Researcher: The target is a PqqD family protein from unclassified Theionarchaea: MNVSDTDVFKALTELIVMSEEEDGIYLYNFNTGREYTTNNTGKEILELCGDKTVREIAEIMAERHEGDFDFVLQDVKNFFEMVLEAGFVEKGDTE

The starting nanobody, numbered sequentially along its chain, is: DVQLVESGGGLVQAGGSLRLSCAASGFFLDDYNMYWGRQAPGKGREWVSGIYSNTGTTAYASSVKGRFTISRDNAKNTLYLQMNNLKPEDTALYYCVKADGFPGLGPRDDDPFAYWGQGTQVTVSS

Predicted structure:
Amino acid sequence: MNVSDTDVFKALTELIVMSEEEDGIYLYNFNTGREYTTNNTGKEILELCGDKTVREIAEIMAERHEGDFDFVLQDVKNFFEMVLEAGFVEKGDTE
Amino acid sequence: DVQLVESGGGLVQAGGSLRLSCAASGFFLDDYNMYWGRQAPGKGREWVSGIYSNTGTTAYASSVKGRFTISRDNAKNTLYLQMNNLKPEDTALYYCVKADGFPGLGPRDDDPFAYWGQGTQVTVSS
């Protein structure tokens, strides 16, 4: 697993298209040709990234959606695992 | 036709065990994130467990971690929830959910990519 609680992710804005869809966000990476569509939960996570750790995003999401923090944290980690591997985000600086 | 049919619920004494099944048809379980949720009378819905298609990793709510185990049998196209050391607060309607989005997201009521089973009742007496 390549995602930790303290990671901060940033969208690869110079390498990808991010297009808002009716029920989420469409992502396309010009270098790899990969495309990915995520739902409104994934859209929300991407809107929160850039300056927040994985843990901070999970805290916000759990509070907003009255979810169990441990469950939400794993969901957020799995989401970042996918979009990191697909080339839509990169890890930012720790600390 | 996508169908999710839950079974295995019932009345059980506190401390007992049940195994819930979710028989899927119309799609391959292996291709989608799958979740178990529950709803107790007079309470909101709660996500209790999930299994992710891309990694096979699992997630659990803190209230059930160590007591519940999610698994799937791809040959039978069936999702399971093994529930041990059941408590009265586990009393709820349990349902499985197919998420048609990419991994990493729990389904929500307004998610058009999610398909919900009808549920199976679990009642835990003290």

Modeller: All structures and effects on binding here are a prediction model's presumably sensible guesses, not measurements.

Researcher: What happens with leucine in place of Gly50 in the binder's CDR2 and tyrosine in place of Pro112 in CDR3?

Modeller: The modelled interface deteriorates sharply, so the starting design stays. Gly50 originally grazes target Phe71, and Pro112 rests on target Asp23. The mutant cannot be placed reliably. Either larger side chain might crowd the target, but there are no new contacts to confirm that.

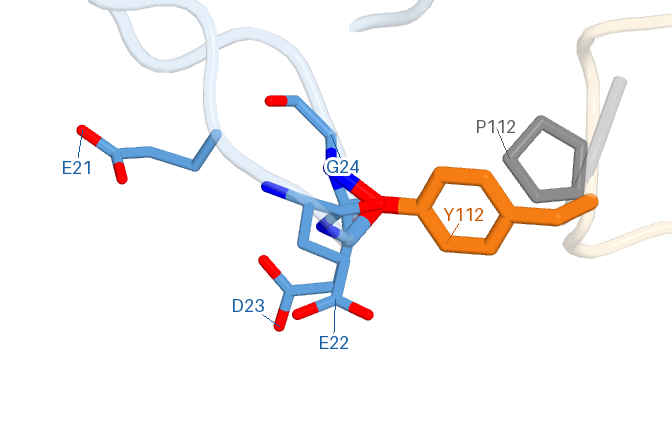
Tyrosine in place of Pro112, with the old side chain gray, the new one orange and target Glu21, Glu22, Asp23 and Gly24 blue. The close-ups each come from a single predicted structure, whose polar contacts are dashed; the text goes by what most predictions agree on, which may be fewer bonds.

Researcher: And methionine in place of Gly50 with phenylalanine in place of Tyr52, both in CDR2?

Modeller: That pair comes out far behind in the prediction, with no dependable binding arrangement. Tyr52 lies against target Gln74, Asp75 and Asn78, hydrogen bonding to both the side chain and backbone of Asp75. Phenylalanine lacks the hydroxyl for those bonds, though methionine could also be responsible.

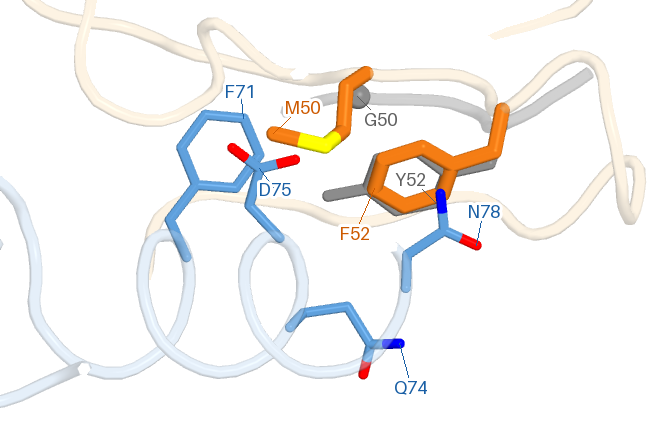
Phenylalanine in place of Tyr52 and methionine in place of Gly50, near target Phe71, Gln74, Asp75 and Asn78.

Researcher: What about isoleucine in place of both Leu105 and Phe113 in CDR3?

Modeller: This mutant underperforms the starting design in silico. Leu105 packs against target Thr41, while Ile105 also reaches Met61, His65, Val72 and Asp75. However, position 113 lets go of target Asn39, the binder shifts, and its Tyr35 loses target Phe71 and Asp75. Those losses may outweigh the added packing.

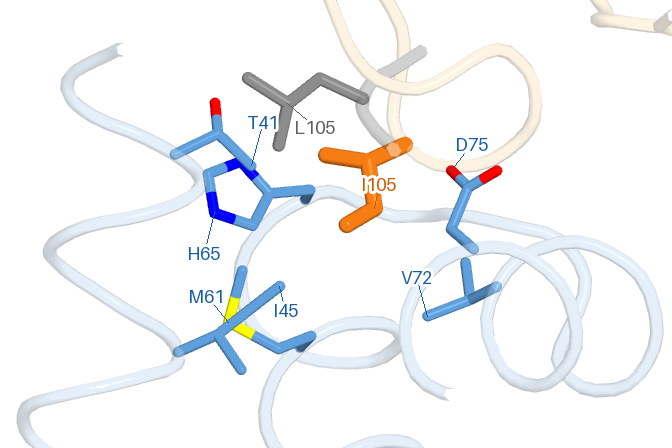
Isoleucine in place of Leu105 near target Thr41, Met61, His65 and Val72, with the old binder laid onto the new pose.

Researcher: Suppose CDR2 has leucine in place of Tyr52 and isoleucine in place of Thr57, alongside isoleucine in place of Leu105?

Modeller: The calculation strongly disfavors that, and gives no trustworthy placement. Thr57 only brushes target Gln74, so it has little contact to lose. Leucine cannot reproduce Tyr52's hydrogen bonds to target Asp75, a plausible cost that cannot be separated from the other two mutations.

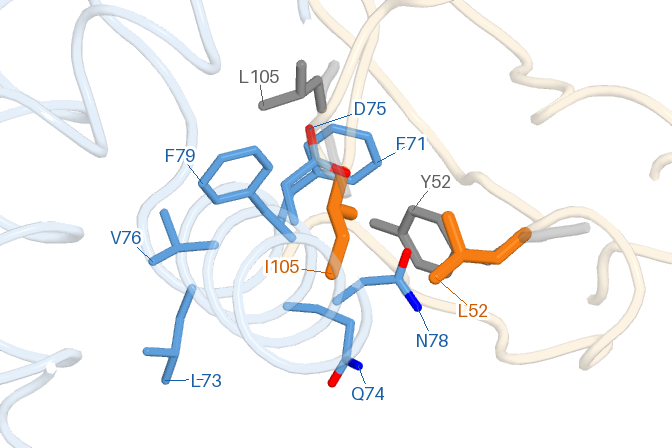
Isoleucine in place of Leu105 and leucine in place of Tyr52, laid onto the earlier pose near target Phe71, Asp75 and Asn78.

Researcher: How about leucine in place of Thr55 in CDR2 and glycine in place of Leu105?

Modeller: It falls far behind in the prediction, and its position on the target is uncertain. Thr55 only skims target Asn78, whereas Leu105 rests on target Thr41. Glycine removes that side chain and may loosen the loop.

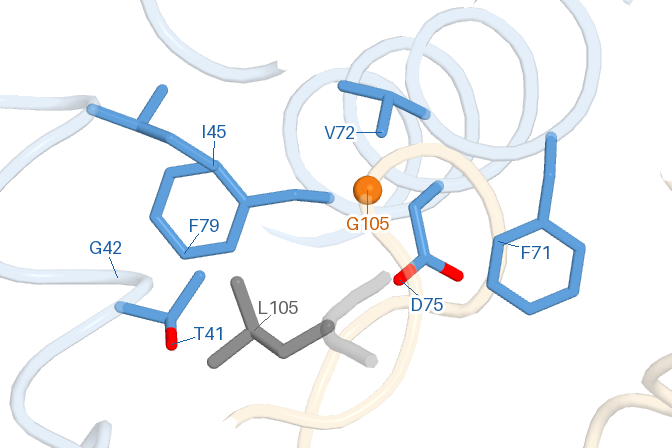
Glycine in place of Leu105, laid onto the earlier pose near target Thr41, Ile45, Val72 and Asp75.

Researcher: What do isoleucine in place of Phe102 and tyrosine in place of Ala114 do in CDR3?

Modeller: The modelled interface improves, making this the best design so far. Ile102 keeps the contact phenylalanine has with target Tyr36. Tyr114 just reaches target Asn39, where alanine has no lasting partner, and neighboring binder Phe113 gains target Thr38. The loop may sit better along this target strand, but neither mutation can take the credit alone.

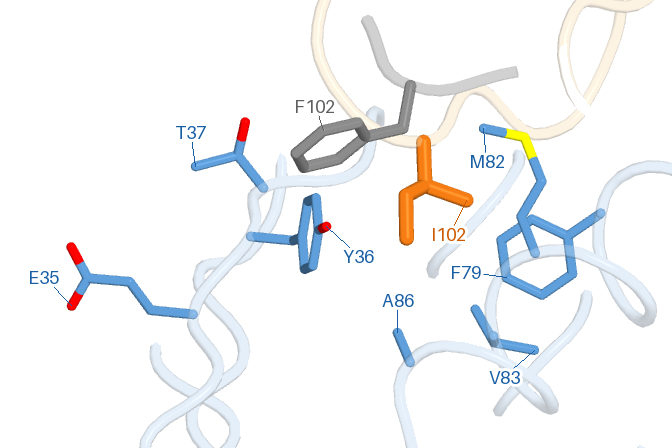
Isoleucine in place of Phe102, near target Tyr36, Phe79, Met82 and Val83.

Researcher: On that design, what about isoleucine in place of Leu105 and tyrosine in place of Arg108, also in CDR3?

Modeller: This comes out ahead in the prediction, and both are carried forward. Leu105 here touches target Thr41, Met61 and Val72. Ile105 keeps those, adds His65 and Asp75, and bonds to Thr41 through its backbone. Arg108 by now only grazes target His65, whereas Tyr108 lies against His65 and Gly67. The fuller packing plausibly offsets a lost hydrogen bond between binder Asn54 and target Asn78.

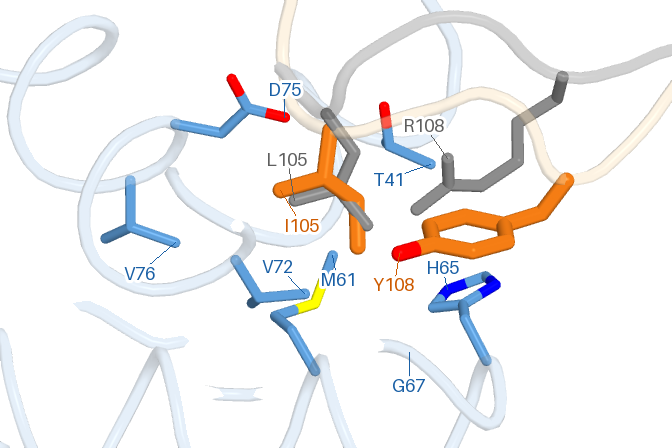
Isoleucine in place of Leu105 and tyrosine in place of Arg108, near target Thr41, Met61, His65, Gly67 and Val72.

Researcher: And aspartate in place of both Gly50 in CDR2 and Gly104 in CDR3?

Modeller: The mutant underperforms badly in silico. Gly104 bonds to target Asn39 through its backbone, and Asp104 bonds to both Asn39 and Thr41. But Asp50, now pressed against target Phe71, brings a negative charge close to target Asp75. That repulsion may cost more than the new bonding returns.

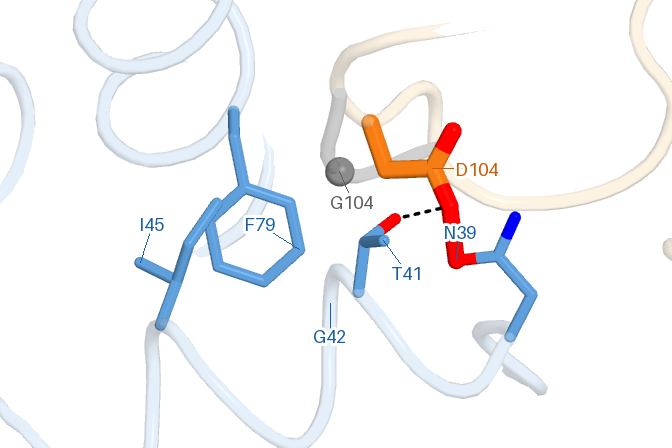
Aspartate in place of Gly104, near target Asn39, Thr41 and Gly42.

Researcher: What comes of tyrosine in place of Ile105 and asparagine in place of its neighbor Gly106?

Modeller: The modelled interface deteriorates. Tyr105 keeps the backbone bond to target Thr41, but trades packing against Thr41, Met61 and Asp75 for Gly67 and Phe71. Binder Tyr108 also loses target His65, while position 106 merely exchanges a faint touch on target Asp75 for one on Thr41. The ring may be too bulky for isoleucine's site.

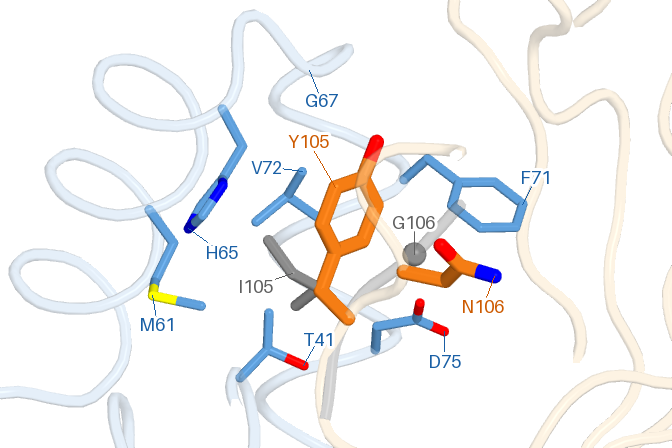
Tyrosine in place of Ile105 and asparagine in place of Gly106, near target Thr41, Met61, His65 and Phe71.

Researcher: How does alanine in place of Asn33 in CDR1 fare with aspartate in place of Tyr108?

Modeller: It comes out about level in the prediction, so neither is kept. Asn33's glancing contacts with target Asn78 and Met82 disappear, as does Tyr108's packing against target His65 and Gly67. Neither replacement finds a lasting partner, which suggests those contacts contribute little.

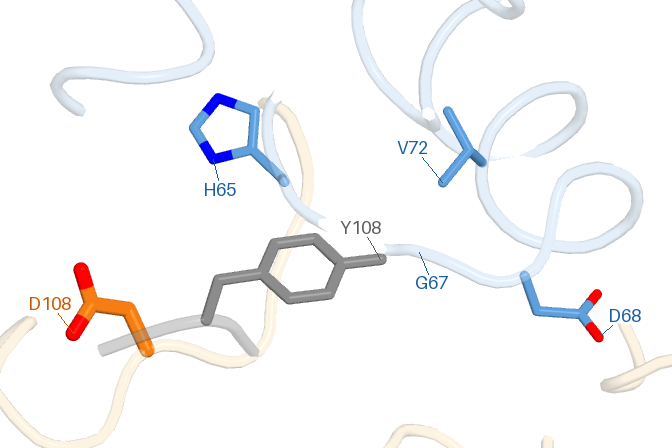
Aspartate in place of Tyr108, near target His65, Gly67 and Asp68.

Researcher: What about arginine in place of Asp30 in CDR1, arginine in place of Tyr108 and threonine in place of Phe113?

Modeller: The calculation favors this mutant, which becomes the best design so far. Position 30 makes no consistent contact before or after. The restored Arg108 leans on target Thr41 instead of His65 and Gly67. Thr113 only brushes target Thr38 and Asn39, where phenylalanine covers both and Thr37. The contacts do not explain the gain.

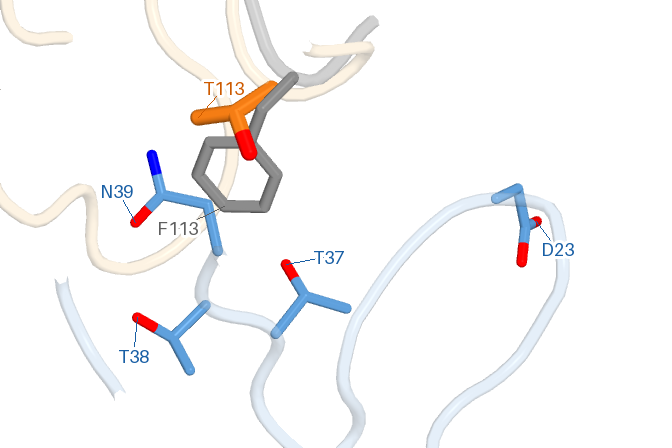
Threonine in place of Phe113, near target Asp23, Thr37, Thr38 and Asn39.

Researcher: From there, what happens with phenylalanine in place of both Tyr52 and Ile102?

Modeller: The modelled interface deteriorates greatly. Phe52 still packs against the target helix but loses both hydrogen bonds to its Asp75. Ile102 now nestles among target Tyr36, Phe79, Met82 and Val83. Phe102 keeps the backbone bonds to target Thr37 and Thr38 but misses Phe79 and Val83, so a flat ring may fit this hydrophobic patch less well. Either loss could matter.

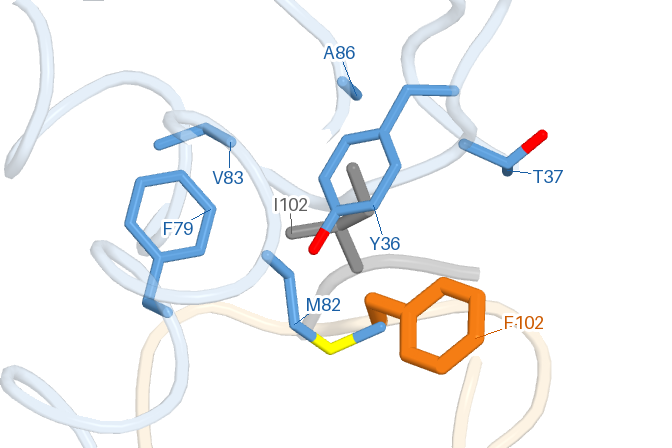
Phenylalanine in place of Ile102, near target Tyr36, Phe79, Met82 and Val83.

Researcher: And proline in place of Ala59 in CDR2, threonine in place of Gly104 and serine in place of Ile105?

Modeller: That combination is heavily disfavored by the calculation. Pro59 retains alanine's contacts with target Phe71 and Gln74. Thr104 loses the backbone bond to target Asn39, and small, polar Ser105 only skims target His65, Gly67 and Val72. Binder Ile102 also loses target Tyr36, Val83 and its bond to Thr37, suggesting that the disturbance spreads along CDR3.

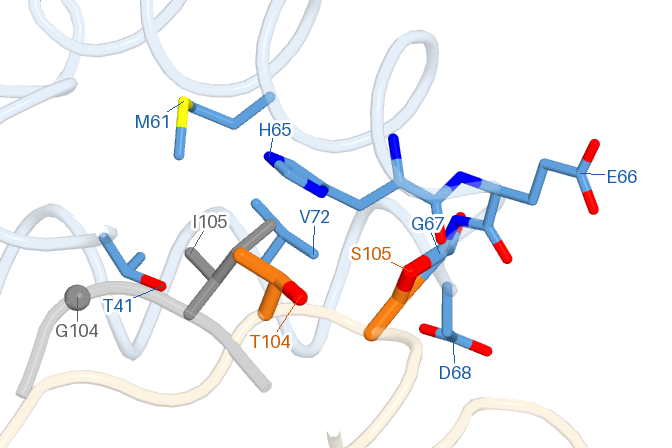
Serine in place of Ile105 and threonine in place of Gly104 near target Thr41, His65 and Val72, with the old binder laid onto the new pose.

Researcher: What of histidine in place of Tyr52 and glutamine in place of Ile102?

Modeller: It underperforms by a wide margin in silico, with no reliable complex to inspect. Histidine is shorter than tyrosine and may not reach target Asp75, while glutamine would bring a polar amide among target Phe79, Met82 and Val83. Both explanations are inferred from the old contacts.

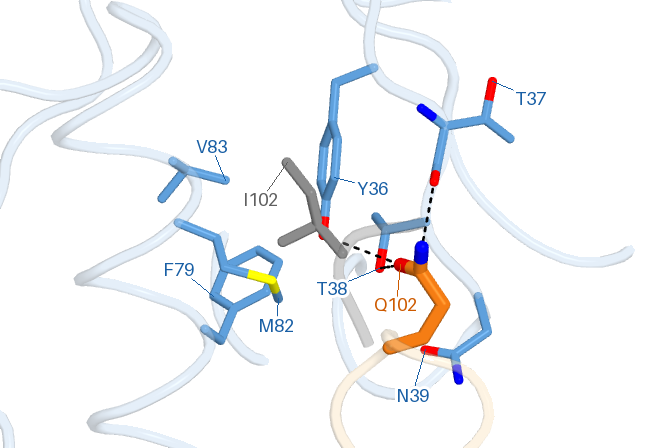
Glutamine in place of Ile102, near target Tyr36, Phe79, Met82 and Val83.

Researcher: How about arginine in place of Asn54 in CDR2 and aspartate in place of Gly101 in CDR3?

Modeller: The prediction puts it far behind. Both original residues touch the target only lightly. Arg54 packs against target Met82 and forms a salt bridge with Glu85, and Asp101 meets target Tyr36 and hydrogen bonds to Thr37. Binder Ile105 loses target Val72, but the contacts, mostly gains, do not readily explain so large a drop.

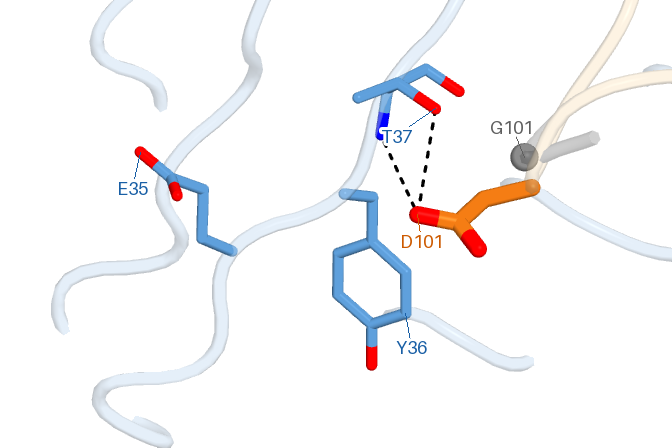
Aspartate in place of Gly101, near target Glu35, Tyr36 and Thr37.

Researcher: And phenylalanine in place of Tyr52 with methionine in place of Gly101?

Modeller: This is strongly disfavored by the calculation. Met101 spreads over target Gly24, Thr37, Thr38 and Asn39, but Phe52 gives up the bonds to target Asp75. Binder Ile102 also loses target Phe79 and Val83, and binder Ile105 loses target Val72. A side chain at 101 may nudge the loop out of its seat.

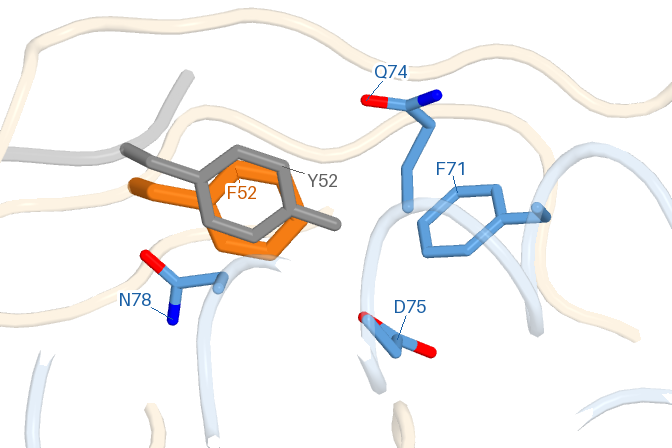
Phenylalanine in place of Tyr52, near target Phe71, Gln74, Asp75 and Asn78.

Researcher: What if CDR3 has leucine in place of Pro103 and phenylalanine in place of Arg108?

Modeller: The modelled interface deteriorates severely. Pro103 rests on target Met82, and leucine adds Tyr36, Thr38 and Phe79. Position 108 moves from target Thr41 to His65. Meanwhile, binder Ile102 loses target Phe79 and its backbone bonds to Thr37 and Thr38. Leucine may compete with its neighbor, or proline's rigidity may be what aligns that backbone.

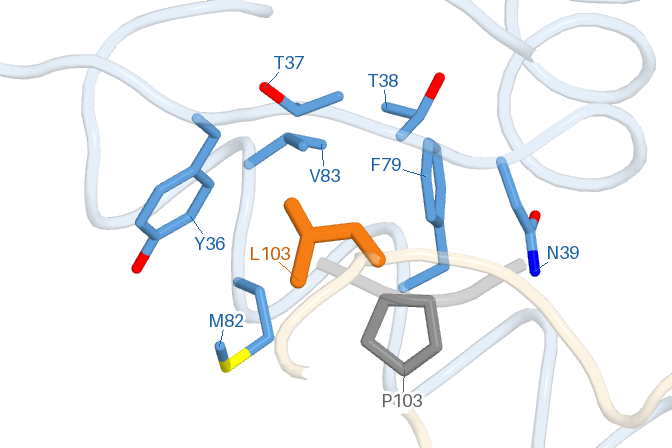
Leucine in place of Pro103, near target Tyr36, Thr38, Phe79 and Met82.

Researcher: How do leucine in place of Ile105 and aspartate in place of Arg108 fare?

Modeller: They come out behind in the prediction. Leu105 packs against the same target residues as isoleucine and adds a backbone bond to target Asn39, while Asp108 loses arginine's contact with target Thr41. Aspartate is tolerated earlier as a replacement for tyrosine, so the cost could lie in losing arginine specifically or in leucine's shape.

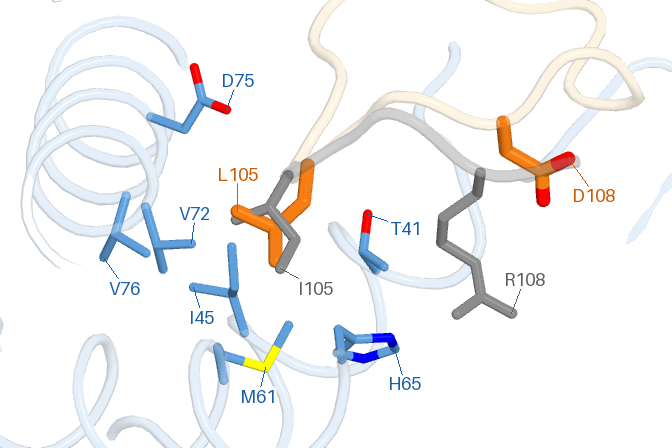
Leucine in place of Ile105 and aspartate in place of Arg108, near target Thr41, Met61, His65 and Val72.

Researcher: And serine in place of Gly50 with valine in place of Ile102?

Modeller: In silico, the mutant greatly underperforms the best design so far. Ser50 loses glycine's faint touch on target Phe71. Val102, one carbon smaller, keeps the backbone bonds but no longer reaches target Val83. Binder Tyr35 and Ile105 also lose target Phe71 and Val72, respectively, so even small changes may loosen a close fit.

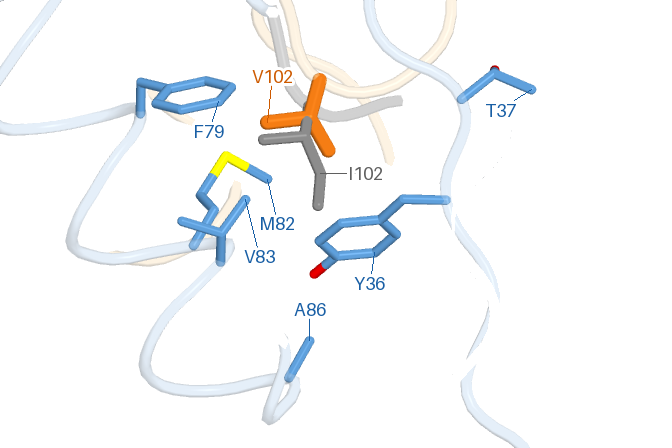
Valine in place of Ile102, near target Tyr36, Phe79, Met82 and Val83.

Researcher: Which design is best overall?

Modeller: It has arginine in place of Asp30, isoleucine in place of both Phe102 and Leu105, threonine in place of Phe113 and tyrosine in place of Ala114. It comes out far ahead of the start in the prediction, with a confidently modelled interface: DVQLVESGGGLVQAGGSLRLSCAASGFFLRDYNMYWGRQAPGKGREWVSGIYSNTGTTAYASSVKGRFTISRDNAKNTLYLQMNNLKPEDTALYYCVKADGIPGIGPRDDDPTYYWGQGTQVTVSS

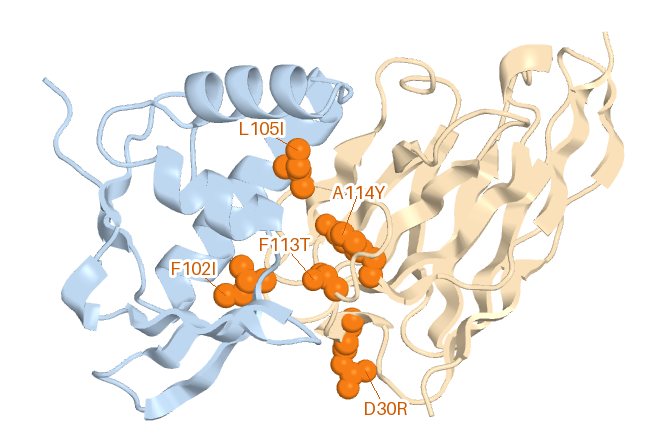
The final complex, with the target pale blue, the binder pale orange and side chains that differ from the start as orange spheres.

Researcher: So what does this target want from a binder?

Modeller: The predictions favor two branched hydrophobic side chains in CDR3: Ile102 against target Tyr36, Phe79, Met82 and Val83, and Ile105 against target Thr41, Met61, His65, Val72 and Asp75. With Pro103 and Gly104 between them, this stretch of backbone bonds to target Thr37, Thr38, Asn39 and Thr41. Binder Asp111 also bonds to Asn39.

They also favor tyrosine at binder position 52, whose hydroxyl bonds to target Asp75. Nearby, binder Tyr35, Trp47 and Ala59 surround target Phe71, and Trp47 bonds to Asp75 too. Framework Ser62 and Lys65 pair with target Asp68 and Asp70, respectively.

The calculation disfavors mutants that add side chains at binder Gly50, Gly101 or Gly104, put negative charge beside target Asp75, or replace Tyr52, Pro103 or either isoleucine. Every mutant combines mutations, so each single preference is an inference. Overall, the predictions favor keeping these central contacts seated over adding new ones around them.